Student: What is the target, and where does the binder sit on it?

Tutor: It is a CHY-type domain-containing protein, possibly just one domain of it. The site is a patch of strands and loops, met by a helical minibinder of 82 residues.

Student: Here is the target sequence: MTSSTEYMTPQPTTVQDVSSVIKIKGQLVDTHTRCSHYHTDVDVIAIKFLCCPTYYYYPCFKCHQESNNHEAKRYPISTTNEKAVLCGNCYHEMTIQEYLDCNYSCPACEHPFNPGCRNHYQLYFQ

And here is the starting binder: GPSKTARMLLKMISAFYQQNVGNMSPNMRKFVALAYQIAENNPNITEKQFRKKAEKLAKEQASKFSKKDKKFVKQFMRYLFQ

The predicted pose of the binder on its target:
């Protein structure tokens, strides 16, 4: 009788659900998502656009326009099931509501966020 | 287009990310994303050049790494360069 069956270790498997590496698109000046347009200490927010893949974050609107030839479409403020805001200091991802509620700093690493972005959120979400 | 080396690095980094993302801290997700960006932005990079840049990146980010993160970075480097 066979006491064991020798199995081939499975070869690299077919990936059924691809999680993509977060990609920051724009004219970056550092590793904290600061761009050539906005690069003060607190300019560490990157955002998604509805018109782009969900793994692309842009440091600002101009970075989106410079990277693309399509019309920008912003996420609705009512979006609930999508992480749409990234902290560039630690790469913690947030929903729009989590961002609006974060009291001007990253909930994960505590780095301060530019209050202008949060106080004028209608410029970034529709 | 990117060289064979750059394409292989992008595929290997993506596979590592997919396999491990559930166990990665935000700092590790950032580290892997920045390593991916190196290969993406340098389409003619050699393996030796990439290793040097990835090691420099790890040193620059090290102050943010927990003990678990440091072990993960070692695992990542072993995966890519063995």
């Amino acid at each position: 009788m066979t006491s064991s069956t020798e199995y081939m270790t499975p070869q690299p498997t077919t990936v059924q659900d691809v999680s993509s590496v977060i990609k920051i698109k724009g004219q970056l000046v550092d590793t904290h998502t600061r761009c050539s347009h906005y690069h003060t200490d607190v300019d560490v927010i990157a955002i998604k656009f509805l018109c782009c893949p969900t793994y692309y974050y842009y440091p600002c609107f101009k970075c989106h326009q410079e990277s693309n030839n399509h019309e920008a479409k912003r996420y609705p403020i009512s979006t609930t099931n999508e992480k749409a805001v990234l902290c560039g200091n630690c790469y913690h991802e947030m929903t729009i509501q989590e961002y609006l509620d974060c009291n001007y700093s990253c909930p994960a690493c505590e780095h301060p966020f530019n209050p202008g972005c949060r106080n004028h959120y209608q410029l970034y979400f529709q | 287009g990117p060289s064979k080396t750059a394409r292989m690095l992008l595929k290997m980094i993506s596979a590592f990310y997919q396999q491990n993302v559930g166990n990665m801290s935000p700092n590790m997700r950032k580290f892997v994303a920045l390593a991916y960006q190196i290969a993406e932005n340098n389409p003619n990079i050699t393996e030796k050049q990439f290793r040097k840049k990835a090691e420099k990146l790890a040193k620059e980010q090290a102050s943010k790494f927990s003990k678990k993160d440091k072990k993960f970075v070692k695992q990542f480097m072993r995966y890519l360069f063995q």

Tutor: Every structure and binding outcome here comes from computation, not measurement. Changes are always in the binder, and each variant is compared with the incumbent, the best design so far.

Student: What happens with glutamine 18 to glutamate, in helix 1?

Tutor: It is predicted to be tolerated, without gain, so the incumbent stays. Gln18 rests against target Ser19. With glutamate the binder shifts, and the side chain only grazes target Val18, Ser19 and Ser20.

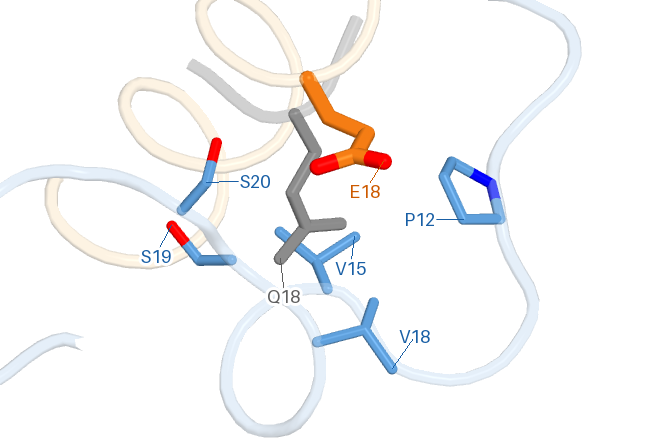
Glutamine 18 to glutamate near target Val18, Ser19 and Ser20, with the old side chain gray, the new one orange and target residues blue. Here and below, any dashes link polar atoms that lie close in one sampled model; the text follows the consensus of the predictions, so the two can differ.

Student: And phenylalanine 65 to methionine, in a loop?

Tutor: It comes out level in the prediction and is not kept. Neither side chain makes lasting contact with the target.

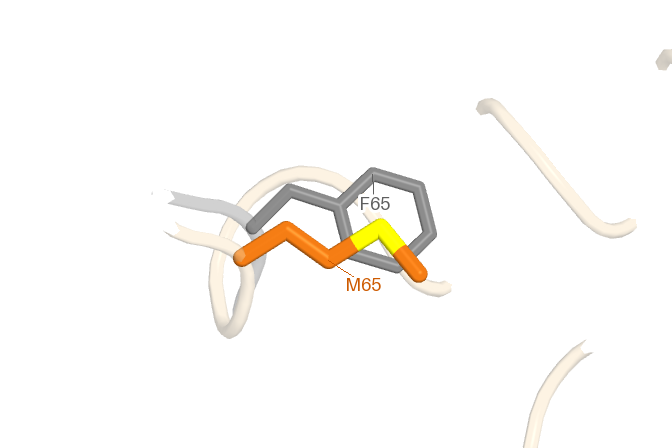
Phenylalanine 65 to methionine, with no target residue near enough to draw.

Student: What about lysine 30 to asparagine, in helix 2?

Tutor: That is predicted to be severely damaging. Lys30 hydrogen-bonds to the backbone of target Thr31, Gly88 and Asn89, and to target His32, while lying against target Tyr91. Asparagine probably lacks the reach and charged tip to bridge these loops, and the variant cannot be placed reliably.

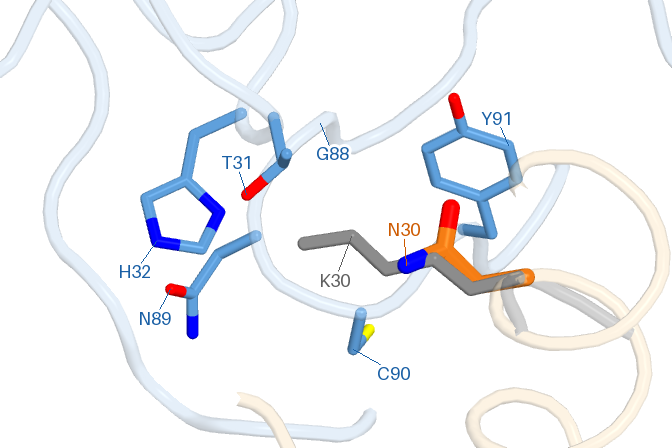
Lysine 30 to asparagine, overlaid on the incumbent's pose, near target Thr31, His32, Gly88 and Asn89.

Student: How does tyrosine 36 to tryptophan fare, on the same helix?

Tutor: It is predicted to bind far more weakly. Tyr36 lies against target Val21 and Lys23, whereas with tryptophan the binder's position is uncertain. Being aromatic is apparently not enough, and the larger ring may not fit.

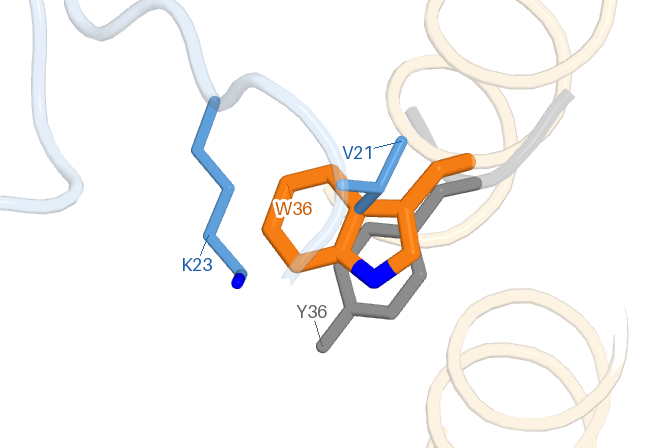
Tyrosine 36 to tryptophan beside target Val21 and Lys23.

Student: And glutamate 40 to glutamine, a turn further along?

Tutor: This variant is predicted to bind worse. Glu40 forms a salt bridge with target Lys25. Glutamine has a similar shape but no charge, which may be why no convincing complex emerges.

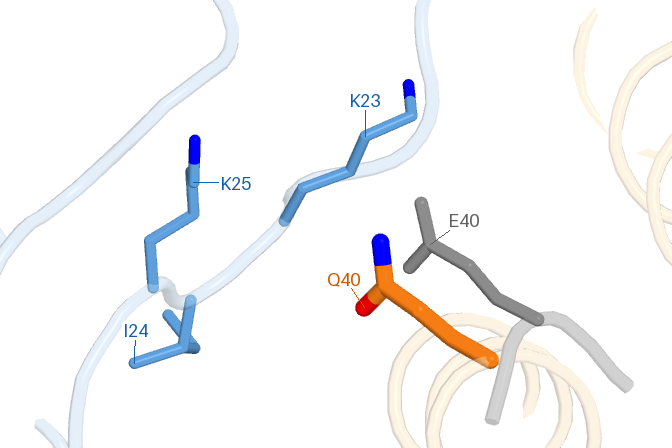
Glutamate 40 to glutamine near target Lys23, Ile24 and Lys25.

Student: Suppose we combine lysine 30 to glutamate, tyrosine 36 to glutamine and glutamate 40 to glutamine?

Tutor: The combination comes out far behind in the prediction, with no dependable placement. It removes the loop-bridging amine, the ring and the salt bridge's negative charge at once, so the blame cannot be apportioned.

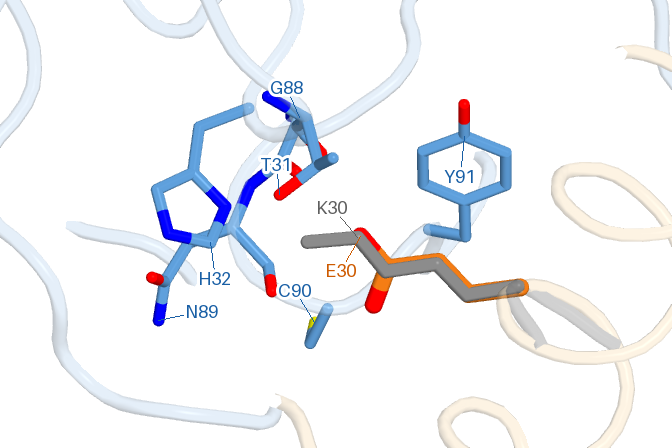
Lysine 30 to glutamate, overlaid on the incumbent's pose, near target Thr31, His32, Gly88 and Asn89.

Student: What does tyrosine 36 to glutamate do?

Tutor: It is predicted to be highly damaging, and leaves the docking unresolved. An acid might seem suited to target Lys23, but tyrosine probably offers a broad surface to that lysine's hydrocarbon stem and to target Val21, which glutamate cannot match.

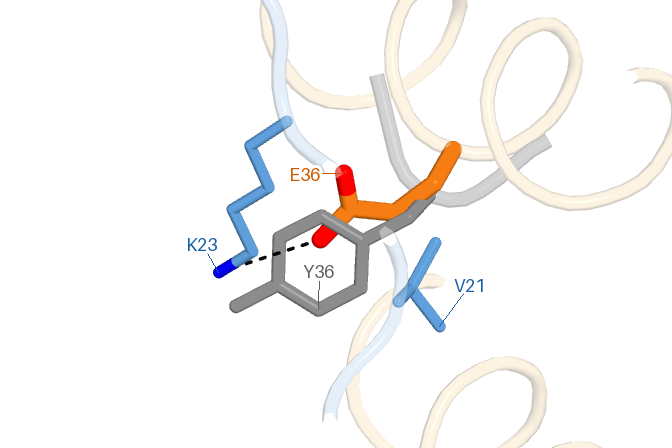
Tyrosine 36 to glutamate beside target Val21 and Lys23.

Student: How about asparagine 27 to valine, lysine 30 to leucine and leucine 34 to asparagine, all in helix 2?

Tutor: That variant is predicted to bind much worse, and its contacts cannot be trusted. In the incumbent, Asn27 grazes target Cys90 and Leu34 leans on target Thr31. Losing Lys30's hydrogen bonds is a plausible cause, given the earlier single change there, but the others may contribute.

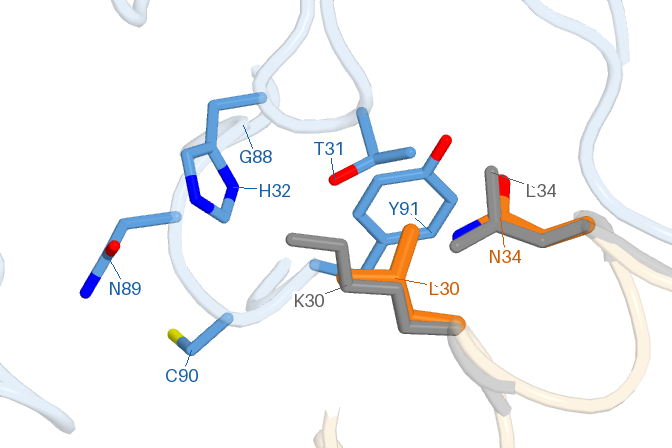
Lysine 30 to leucine and leucine 34 to asparagine, overlaid on the incumbent's pose, near target Thr31, His32 and Tyr91.

Student: And asparagine 27 to lysine alone?

Tutor: It is predicted to be tolerated, but does not displace the incumbent. Lysine, like asparagine, only brushes target Cys90.

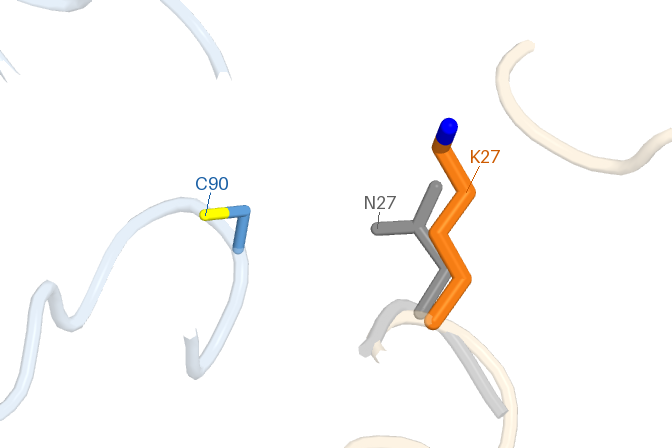
Asparagine 27 to lysine beside target Cys90.

Student: What of glutamine 18 to alanine, alanine 33 to glutamate and glutamate 40 to aspartate?

Tutor: Together they are predicted to be very damaging, with no clear bound arrangement. Ala33, in helix 2, sits against target Tyr91, where a larger, charged group may fit poorly. Shortening the other two could also cost contact with target Ser19 and Lys25, and this variant does not separate the effects.

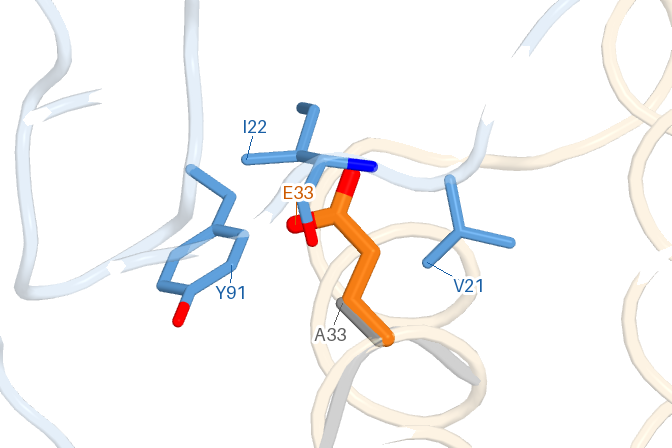
Alanine 33 to glutamate, overlaid on the incumbent's pose, near target Val21, Ile22 and Tyr91.

Student: What about alanine 33 to serine?

Tutor: It is predicted to bind about equally well and is not kept. Serine is still small and still meets target Tyr91. It also touches target Ile22 and hydrogen-bonds to its backbone, perhaps only repaying the cost of taking a hydroxyl out of water.

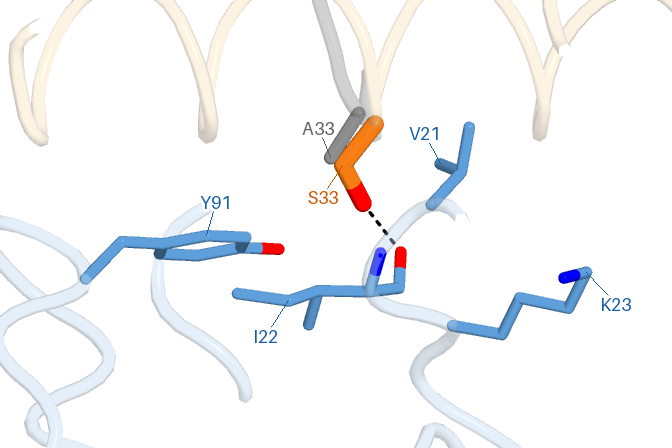
Alanine 33 to serine near target Ile22 and Tyr91.

Student: And glutamate 40 to tyrosine?

Tutor: It falls far behind in the prediction, and the binder finds no reliable position. Tyrosine cannot form the salt bridge to target Lys25, and its bulk may explain why it fares worse than glutamine.

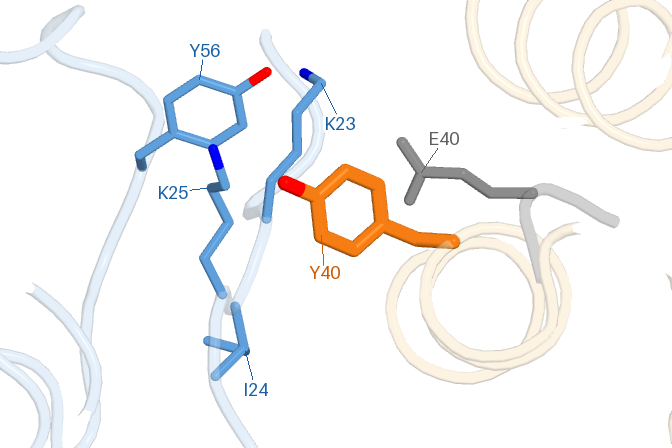
Glutamate 40 to tyrosine near target Lys23, Lys25 and Tyr56.

Student: How does asparagine 27 to tryptophan do?

Tutor: It is predicted to bind more tightly and becomes the incumbent. Where asparagine hardly reaches target Cys90, tryptophan lies against both Asn89 and Cys90 of the target. Its broad ring probably helps by covering more of that loop.

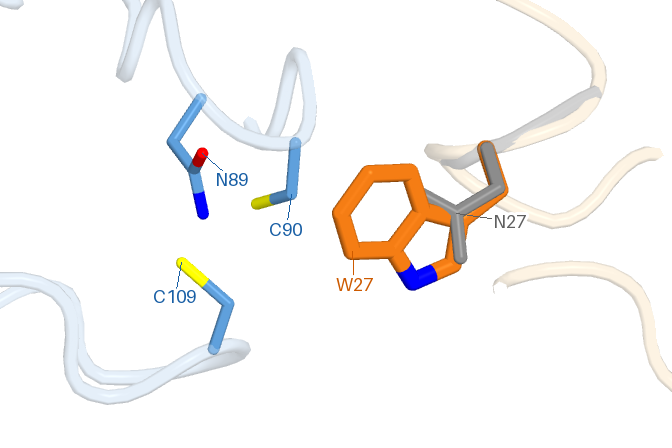
Asparagine 27 to tryptophan near target Asn89, Cys90 and Cys109.

Student: With Trp27 in place, what does glutamine 18 to glutamate do?

Tutor: Again it is predicted to be tolerated, and Gln18 stays. In this incumbent, glutamine hydrogen-bonds to the backbone of target Ser19. Glutamate simply rests against that serine, suggesting the bond is worth little.

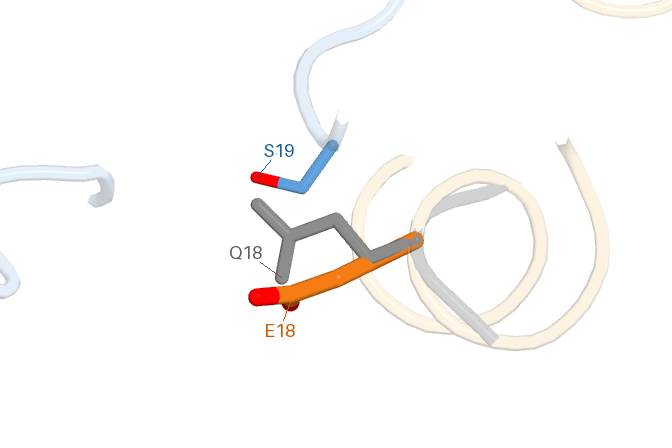
Glutamine 18 to glutamate beside target Ser19, with the old binder overlaid on the new pose.

Student: And glutamate 40 to glutamine on this incumbent?

Tutor: It is predicted to bind more weakly. The salt bridge to target Lys25 disappears, and glutamine finds no steady partner. Gln18 also loses its hydrogen bond to target Ser19, and Trp27 its contact with target Asn89 and Cys90, so the charge pair may help seat the whole binder.

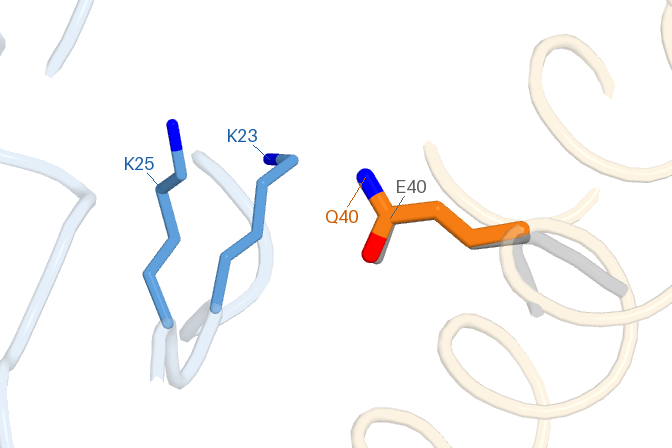
Glutamate 40 to glutamine near target Lys23 and Lys25.

Student: What about lysine 30 to alanine, valine 32 to arginine and glutamate 40 to tyrosine?

Tutor: This set is predicted to bind far worse, with no credible docking. Val32, in helix 2, only skims target Val21, and arginine's own effect is unknown. Removing both Lys30's hydrogen bonds and Glu40's salt bridge could well account for the loss.

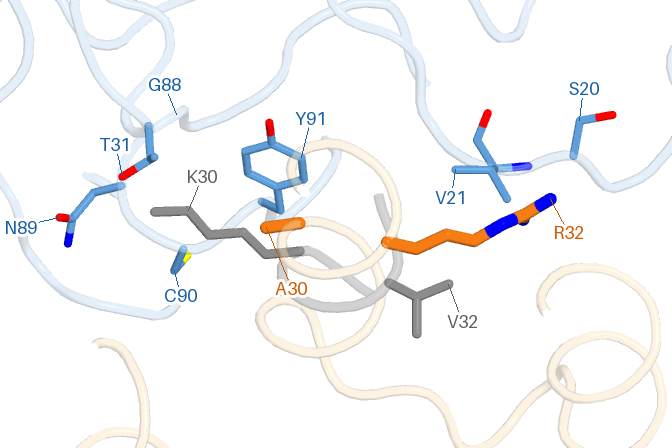
Lysine 30 to alanine and valine 32 to arginine, overlaid on the incumbent's pose, near target Val21, Thr31 and Tyr91.

Student: And arginine 29 to lysine, also in helix 2?

Tutor: The change is predicted to be advantageous, and Lys29 joins Trp27 in the incumbent. Arginine grazes target Tyr91, while lysine keeps the positive charge and lightly touches target Ile22, Tyr91 and Glu93. Such faint contacts do not really explain the gain.

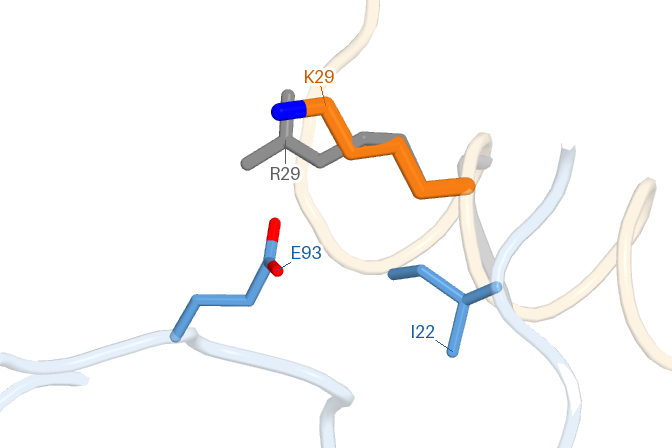
Arginine 29 to lysine near target Ile22 and Glu93.

Student: What happens with alanine 33 to leucine?

Tutor: It is predicted to be strongly damaging. Ala33 now nestles against target Ile22 and Tyr91, and with leucine the complex becomes uncertain. Since serine is tolerated, lack of room is the likely reason.

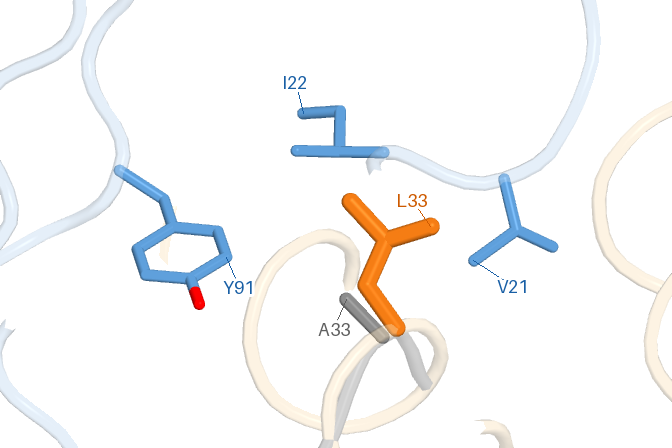
Alanine 33 to leucine, overlaid on the incumbent's pose, near target Val21, Ile22 and Tyr91.

Student: How about tryptophan 27 to leucine, with phenylalanine 72 to glutamine and leucine 80 to isoleucine in helix 4?

Tutor: This variant comes out ahead in the prediction, and all three changes are kept. Leu27 stays against target Cys90 but gives up target Asn89, and positions 72 and 80 have no stable target contact before or after. Gln18 also loses its hydrogen bond to target Ser19, and Ala33 its contact with target Tyr91. The contacts do not explain the improvement, and no single change can take the credit.

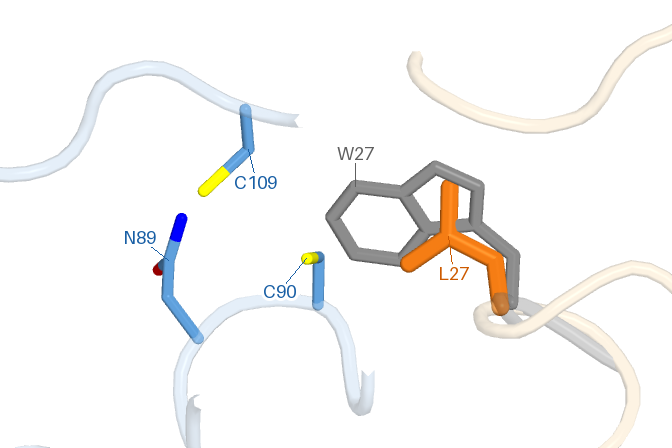
Tryptophan 27 to leucine near target Asn89, Cys90 and Cys109.

Student: Which design is best overall?

Tutor: That last variant, which differs from the start by Leu27, Lys29, Gln72 and Ile80. It is predicted to bind far better than the start, with a confidently modelled interface. Its sequence is: GPSKTARMLLKMISAFYQQNVGNMSPLMKKFVALAYQIAENNPNITEKQFRKKAEKLAKEQASKFSKKDKKQVKQFMRYIFQ

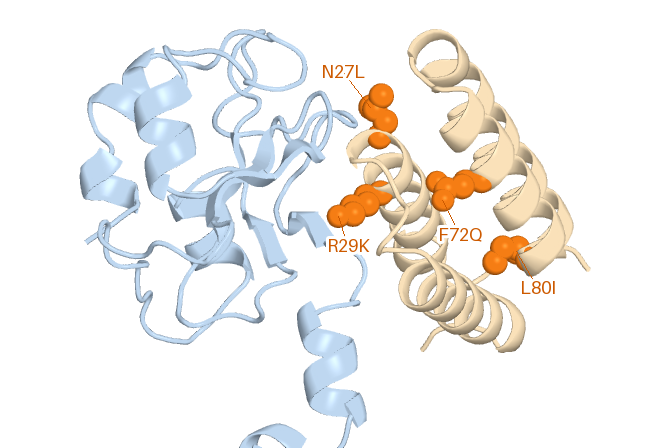
The whole final complex, with the target pale blue, the binder pale orange and side chains that differ from the start as orange spheres.

Student: So what does this target want from a binder?

Tutor: The predictions favor an interface carried mainly by helix 2. It has lysine at 30 to hydrogen-bond with target Thr31, His32, Gly88 and Asn89, tyrosine at 36 against target Val21 and Lys23, and glutamate at 40 to pair with target Lys25. Position 33 does best small, as alanine or serine, while 27 suits a hydrophobic side chain against target Cys90: tryptophan, or leucine in the company of the helix 4 changes.

Around these, the best design sets binder Tyr17, Gln18 and Val21 against the target's Ser19 loop, binder Pro26 against target Tyr91 and His32, and binder Leu34 against target Thr31. Lysine is favored over arginine at binder position 29, for unclear reasons. The predictions argue against replacing Lys30, adding bulk at 33, trading Tyr36 for a larger ring or an acid, and removing the negative charge at 40.